# Nanobody design against a bacterial DUF3253 domain-containing protein

Target sequence: MSDADSKITIESATSPGHTQRVDRAKYMAMRKALIAVLLTAPPGITVAEAKAALLPALPDDLFPGGDKAGWWLKAVQLDLEAKGTIGRGPDRPVRLFRVSDQR

Starting nanobody, numbered sequentially along the chain: EVQLVESGGGLVQPGGSLRLSCTASGMSGDFLEMGWYRQAPGNQRELAATISSADITYYADSVKGRFTISRDKNTVYLQMNSLKPEDTAVYYCHLEIEDDDGYFVEYWGQGTQVTVSS

Here is the predicted structure of the unmutated complex.
């Protein structure tokens, strides 16, 4: 089975240069759920607000009863921040927003 | 090709109401966010109200409690109540989608004039 079929490489905004390989299906499901709850304009919503909003949208077969959703949310968040796909505001608690590409 | 069809602007007296609508079509997938930005003469364009595909809403402090954003599939509505002269602006429909390559791309409507004057 190819890497494209089962795993995806992620980065971390808090650990520059570090990568790891994680389950593609779970990553992609969490990514889809996260980007759907974010807004494009700063300051955005808090990580807690994002988690609460996305939990009902997670596929139960991949996240039974929300299992490990916190870990996957953090993993996806830090990967997207490292790639510049989402940003964070300067305040506490941390607020997240989508970064639009002006292609 | 992505298209935004806006309607609902006009002239209204202070305290009145207007309802804006915007329909998005021609997308290869669902939208991520739709909303309304406004620009008054001499000012920068500012966000008034927006709603995500997961129905997360945001309102600027200046309109909170008076404006309500809602949607039905790819059509977004802005109900504007208790209008004030300072709400006078051109209102632009805003759409954000995710393209096939995973980038977030914005589209803008042509703008609809809202004028609140006695």

All structures were computed, and each mutation's effect was inferred from the predicted interface rather than measured.

## 1. S53G and G102D

S53G in CDR2 and G102D in CDR3 were predicted to be very harmful. The original residues only grazed target A36 and R31, respectively. The mutant could not be placed reliably on the target, and such light contacts did not explain why.

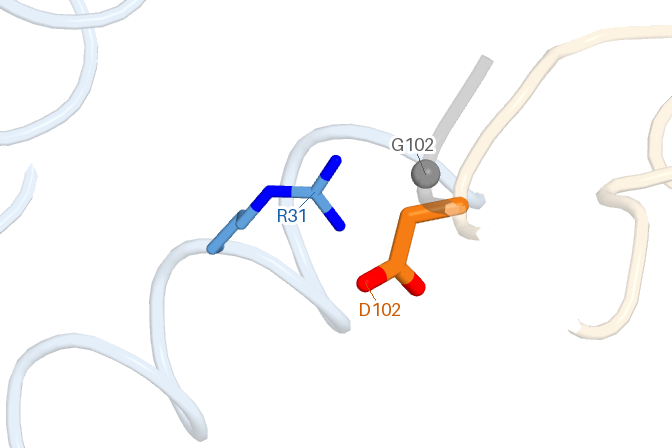
G102D near target R31, with the old side chain gray, the new one orange and target residues blue. Throughout, dashed lines are the polar contacts of just the one model drawn; a bond that most other predictions lack is treated as absent in the text.

## 2. E33D, S52G and E96W

Predicted binding fell sharply with E33D (CDR1), S52G (CDR2) and E96W (CDR3). Binder E33 and E96 had formed salt bridges with target R98, while binder S52 hydrogen-bonded to the target's A36 backbone. No dependable complex emerged, plausibly because these polar anchors were disturbed together.

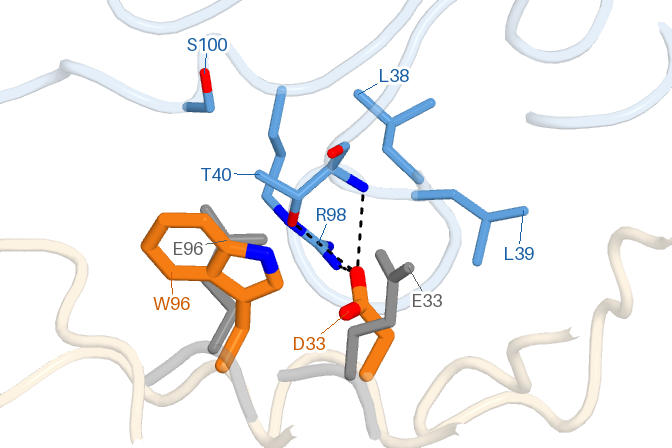
E33D and E96W beside target L39, T40, R98 and S100.

## 3. I56A and Y103F

I56A (CDR2) with Y103F (CDR3) was computed to be highly unfavorable. Isoleucine had packed against target V37, L39 and A53, whereas alanine only brushed A53. Phenylalanine kept tyrosine's contact with target D101 but lost R103. Uncovering the hydrophobic patch was a likely cost, although neither mutation was tested alone.

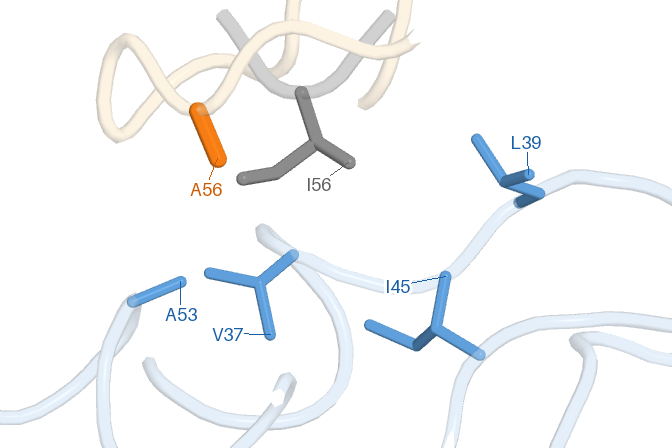
I56A with target V37, L39, I45 and A53.

## 4. L32M and E33D

The CDR1 mutations L32M and E33D were expected to reduce affinity greatly. Binder L32 had rested against target I35 and R98, and binder E33 had reached the target's T40 backbone and R98. As in design 2, which shared E33D, no reliable binding position was found. Aspartate may have been too short here.

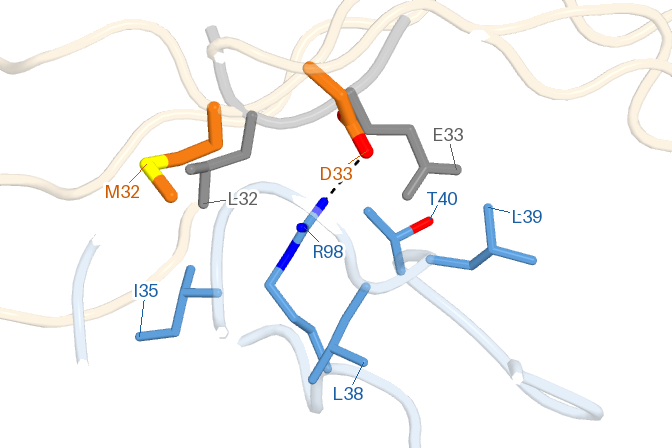
L32M and E33D near target I35, L39, T40 and R98.

## 5. E96D

E96D in CDR3 was predicted to be helpful, and this design became the incumbent. Aspartate preserved the salt bridge to target R98 and the hydrogen bond to S100, and packed against T40 instead of hydrogen-bonding to it. Binder H94 also gained contact with target T40. The shorter acid apparently fitted better while supplying the same charge.

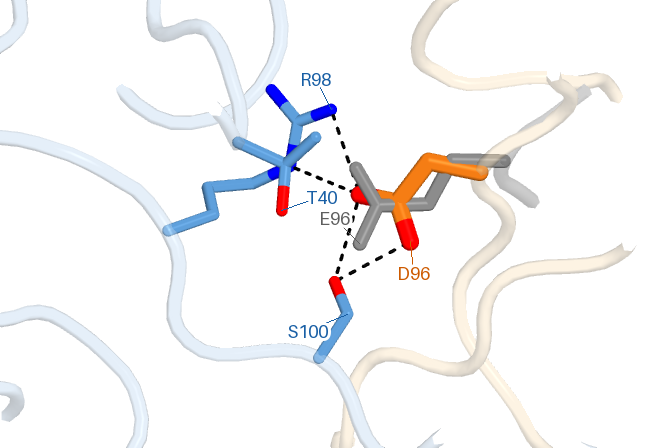
E96D among target T40, R98 and S100.

## 6. G102R

With G102R in CDR3, predicted binding was reduced. Glycine's backbone had hydrogen-bonded to target R31, but arginine made no lasting contact. The loop may have benefited from glycine's flexibility.

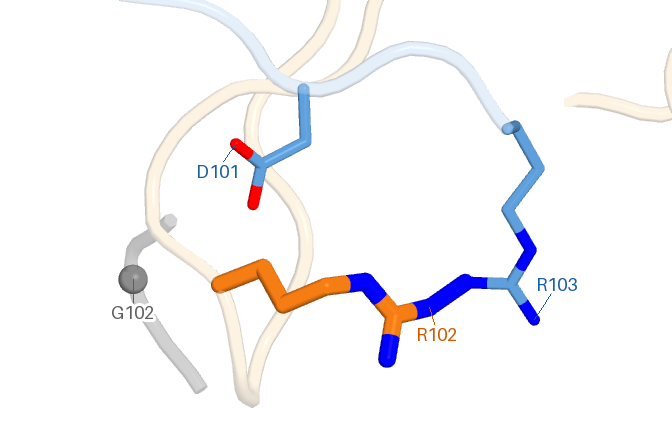
G102R near target D101 and R103, with the old binder overlaid on the new pose.

## 7. D55G, G102R and E106S

D55G (CDR2), G102R and E106S (both CDR3) were together computed to be favorable, and all three entered the incumbent. Binder position 55 had no stable target contact before or after, and arginine only skimmed target R31 and T85. Serine lost glutamate's packing on target S100 but kept the backbone hydrogen bonds to target D101 and R103.

Since G102R alone had been unfavorable, the gain probably came from the other mutations or the combination. The contacts did not explain it.

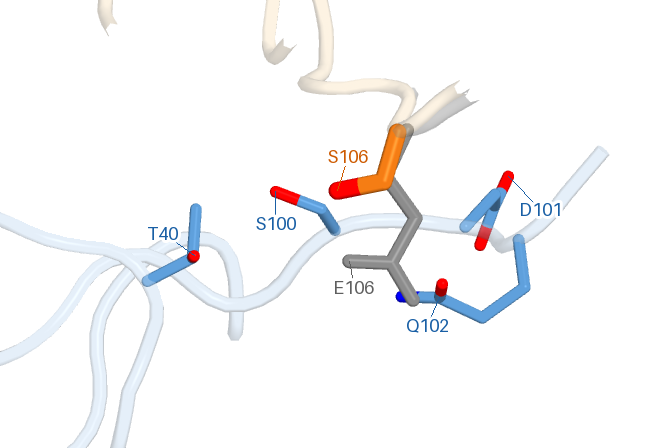
E106S beside target S100, D101 and Q102.

## 8. L32W, E98D and V105W

L32W (CDR1), E98D and V105W (both CDR3) were predicted to be severely harmful. In the incumbent, leucine lay against target I35 and R98, glutamate paired with target R31, and valine touched target R103. The mutant had no trustworthy placement. Crowding by tryptophan or the acid's shorter reach could have been responsible.

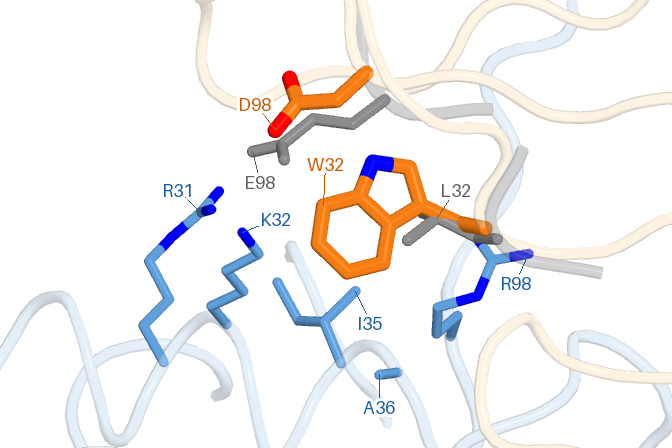
L32W and E98D near target R31, I35 and R98.

## 9. S53Y, D96F and Y103H

A large drop in affinity was expected from S53Y (CDR2), D96F and Y103H (both CDR3). The new tyrosine gained packing and a backbone hydrogen bond with target A36, while histidine lost its predecessor's faint contacts. Phenylalanine lay against target T40 and R98 but could form neither the R98 salt bridge nor the S100 hydrogen bond, which seemed the most serious loss.

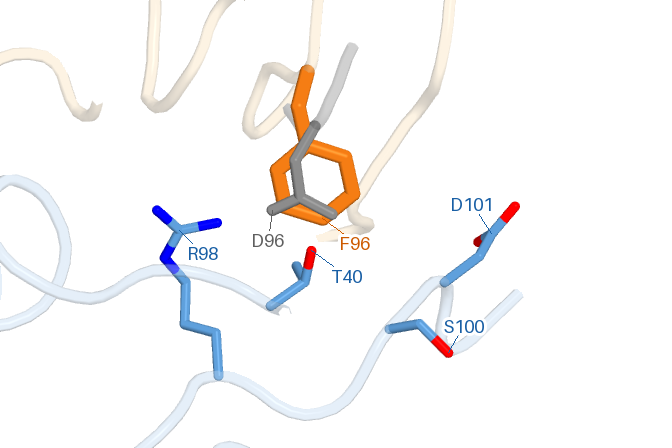
D96F with target T40, R98 and S100.

## 10. L32Y, D101A and F104Y

L32Y (CDR1), D101A and F104Y (both CDR3) greatly reduced predicted binding. Binder Y32 kept target I35 but lost R98, and binder A101 gave up a marginal contact with target R31.

Binder F104 had nestled among target I35, T85, R98, V99 and S100, with a backbone hydrogen bond to target D101. Tyrosine there only hydrogen-bonded to the target's V99 backbone, suggesting that the site accommodated its hydroxyl poorly.

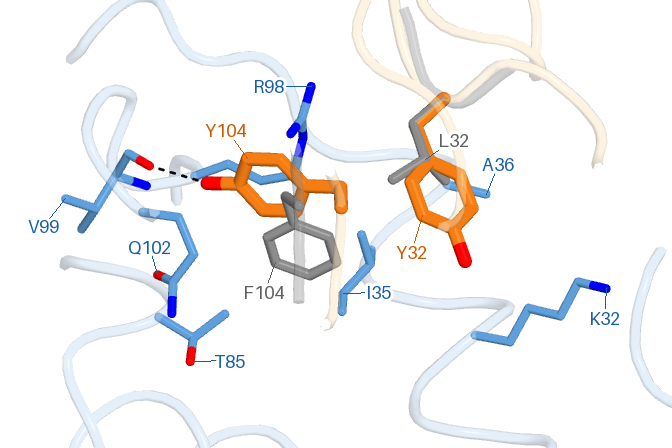
F104Y and L32Y near target I35, T85, R98 and V99, with the old binder overlaid on the new pose.

## 11. L32Q, S53Y and V105Y

The combination of L32Q (CDR1), S53Y (CDR2) and V105Y (CDR3) was computed to be unfavorable. Binder Y53 again engaged target A36, and binder Y105 added packing on target D101 to the existing R103 contact. Glutamine kept target I35 but lost R98. Replacing a hydrophobic leucine with a polar residue may have outweighed the added contacts.

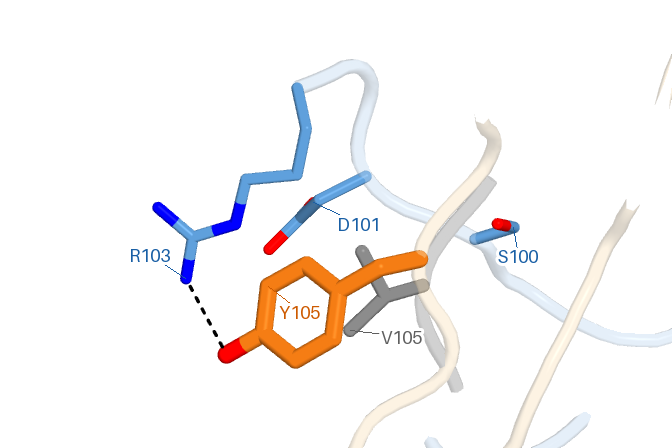
V105Y beside target S100, D101 and R103.

## 12. S53G, Y58F and F104Y

S53G and Y58F (both CDR2) with F104Y (CDR3) were expected to weaken binding substantially. Glycine grazed target A36 as serine had, and the ring at binder position 58 moved from target L39 to A41. Binder Y104 retained only its packing on target R98. The resemblance to design 10 pointed toward F104Y, without isolating it.

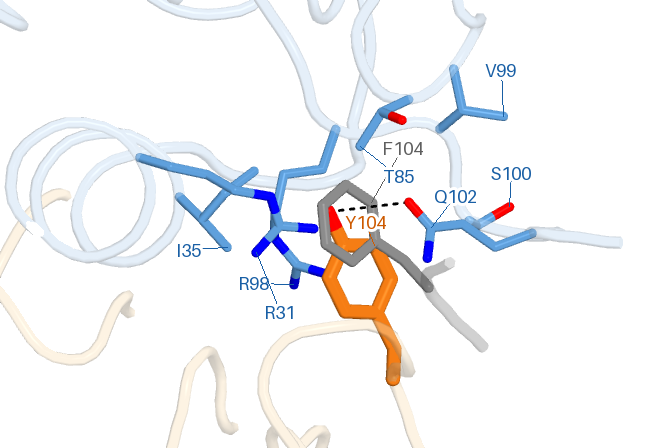
F104Y with target I35, T85, R98, V99 and S100.

## 13. D96F

On its own, D96F in CDR3 was predicted to be very harmful. The ring packed against target T40, R98 and S100, but the salt bridge and hydrogen bond vanished, and binder F104 lost contact with target R98 and S100. Bulk apparently could not replace a negative charge here, and this mutation could have accounted for much of design 9's decline.

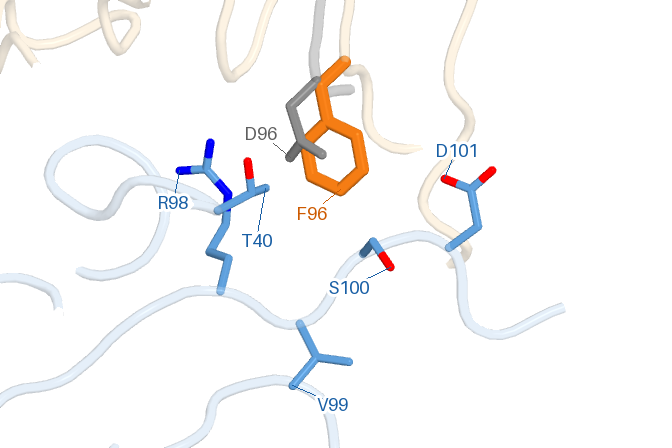
D96F among target T40, R98 and S100.

## 14. S53Q and Y58F

Predicted binding improved with S53Q and Y58F in CDR2, and both were carried into the incumbent. Where serine had hardly reached target A36, glutamine packed against it and formed a backbone-to-backbone hydrogen bond. Binder F58 touched target L39 more lightly than tyrosine had, and binder E33 regained packing on target T40.

Closer pairing with target A36 may have helped, although tyrosine had made the same contacts in unfavorable designs 9 and 11, alongside other mutations.

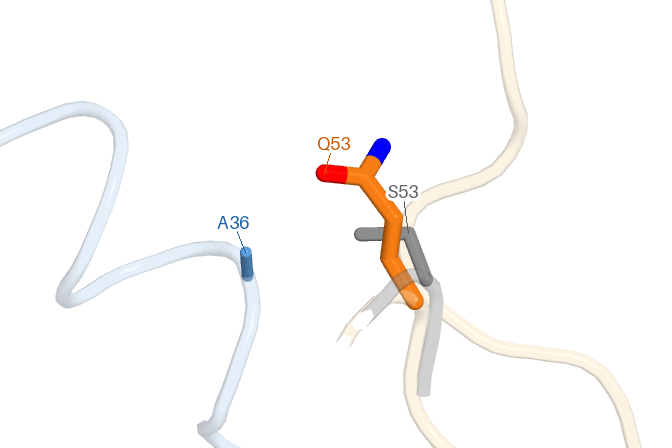
S53Q next to target A36.

## 15. S52E, Q53Y and Y107E

S52E and Q53Y (both CDR2) with Y107E (CDR3) were computed to be strongly unfavorable. Binder S52 and Q53 had held the target's A36 backbone, and binder Y107 had packed against and hydrogen-bonded to target R103. No convincing complex was obtained. A long, charged glutamate may have fitted poorly in serine's place beside target V37.

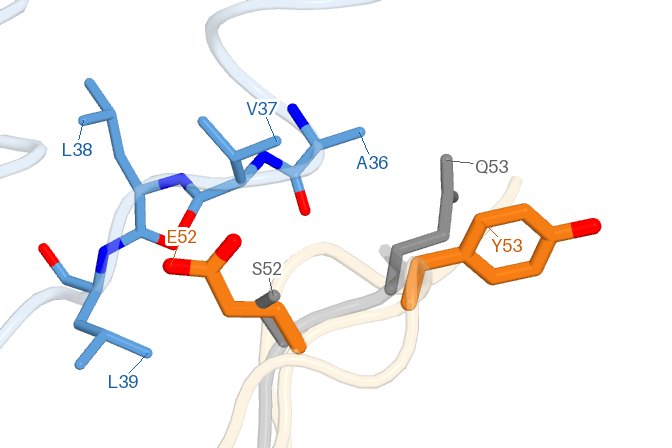
S52E and Q53Y near target A36 and V37, with the variant overlaid on the earlier design's pose.

## 16. S52N and D101E

S52N (CDR2) and D101E (CDR3) were expected to reduce affinity markedly. Asparagine hydrogen-bonded to the backbone of target V37 and L38 instead of A36. Binder Q53 lost its hydrogen bond to target A36, and binder A54 lost its packing there. Binder E101 gained a backbone hydrogen bond to target R31, but the larger residue at position 52 appeared to have shifted CDR2 out of place.

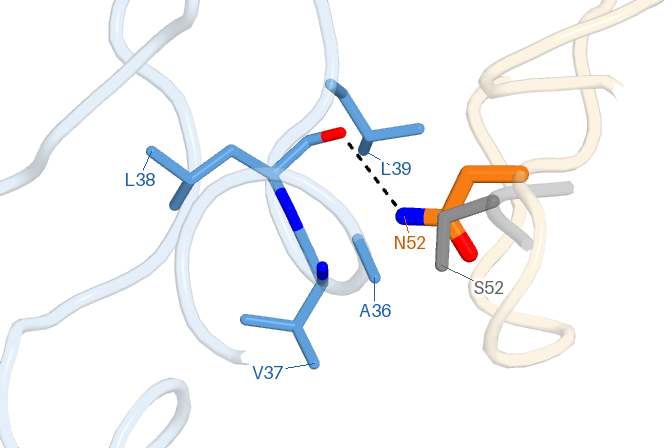
S52N along target A36, V37, L38 and L39.

## 17. D96E

The CDR3 reversion D96E was predicted to be harmful. Glutamate kept the salt bridge to target R98 and hydrogen-bonded to target T40 and S100. However, binder E33 lost a hydrogen bond to target T40, binder H94 lost its packing there, and binder F104 lost its packing on target S100. The extra length seemed to unsettle neighboring residues, consistent with design 5.

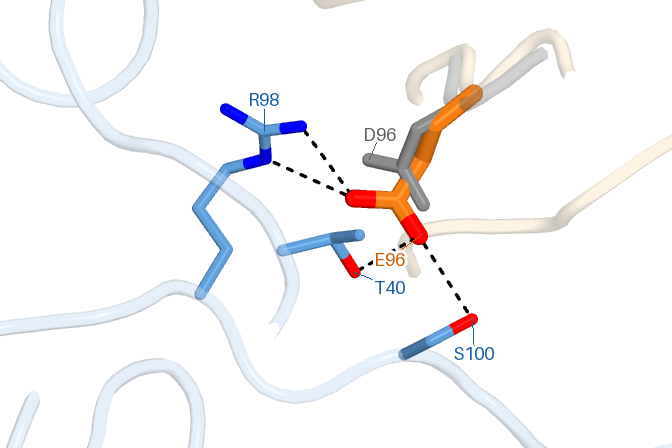
D96E with target T40, R98 and S100.

## 18. F58S and Y107K

F58S (CDR2) and Y107K (CDR3) left predicted binding essentially unchanged, and the incumbent was retained. Serine brushed target L39 as phenylalanine had. Lysine lost tyrosine's contacts with target R103, and binder V105 and S106 lost contacts too. New packing of binder Y103 on target R103, and backbone hydrogen bonds to target V37 and S100, may have compensated.

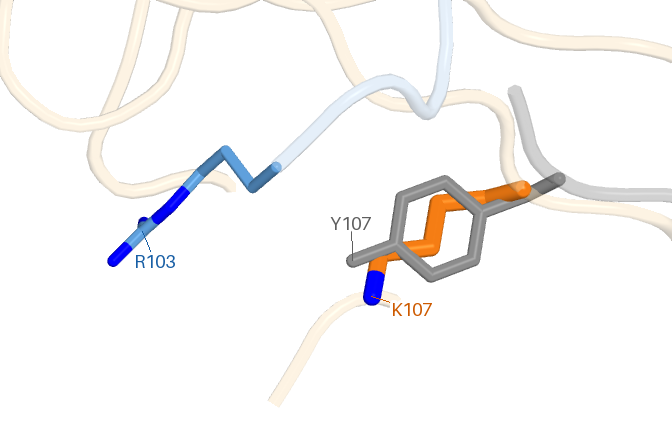
Y107K near target R103.

## Final design and target preferences

Design 14 was the best overall, carrying S53Q, D55G, Y58F, E96D, G102R and E106S. Its interface was modelled with confidence, and its predicted binding was far better than that of the starting nanobody.

Final sequence: EVQLVESGGGLVQPGGSLRLSCTASGMSGDFLEMGWYRQAPGNQRELAATISQAGITFYADSVKGRFTISRDKNTVYLQMNSLKPEDTAVYYCHLDIEDDDRYFVSYWGQGTQVTVSS

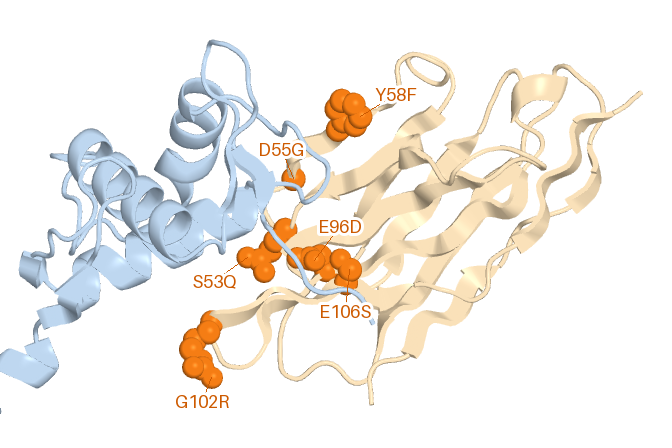
The final complex, with the target pale blue, the binder pale orange and side chains that differ from the start as orange spheres.

The predictions favored acids at binder positions 33 and 96, both paired with target R98 beside T40. The clearest evidence came from position 96, where aspartate surpassed glutamate and phenylalanine was very unfavorable. Glutamate was retained at binder position 33, and at position 98 opposite target R31.

They also favored hydrophobic residues around these charges: binder L32 and F104 against target I35 and R98, and binder I56 against target V37 and A53. In CDR2, a small serine at position 52, followed by Q53 and A54, held the target's A36 backbone. Binder positions 58 and 107 appeared more tolerant.

The main change to avoid was replacing the acid at binder position 96 with an aromatic ring. Shortening binder E33 or I56, replacing S52 or L32, and adding a hydroxyl to F104 also accompanied predicted losses, though only in combination with other mutations.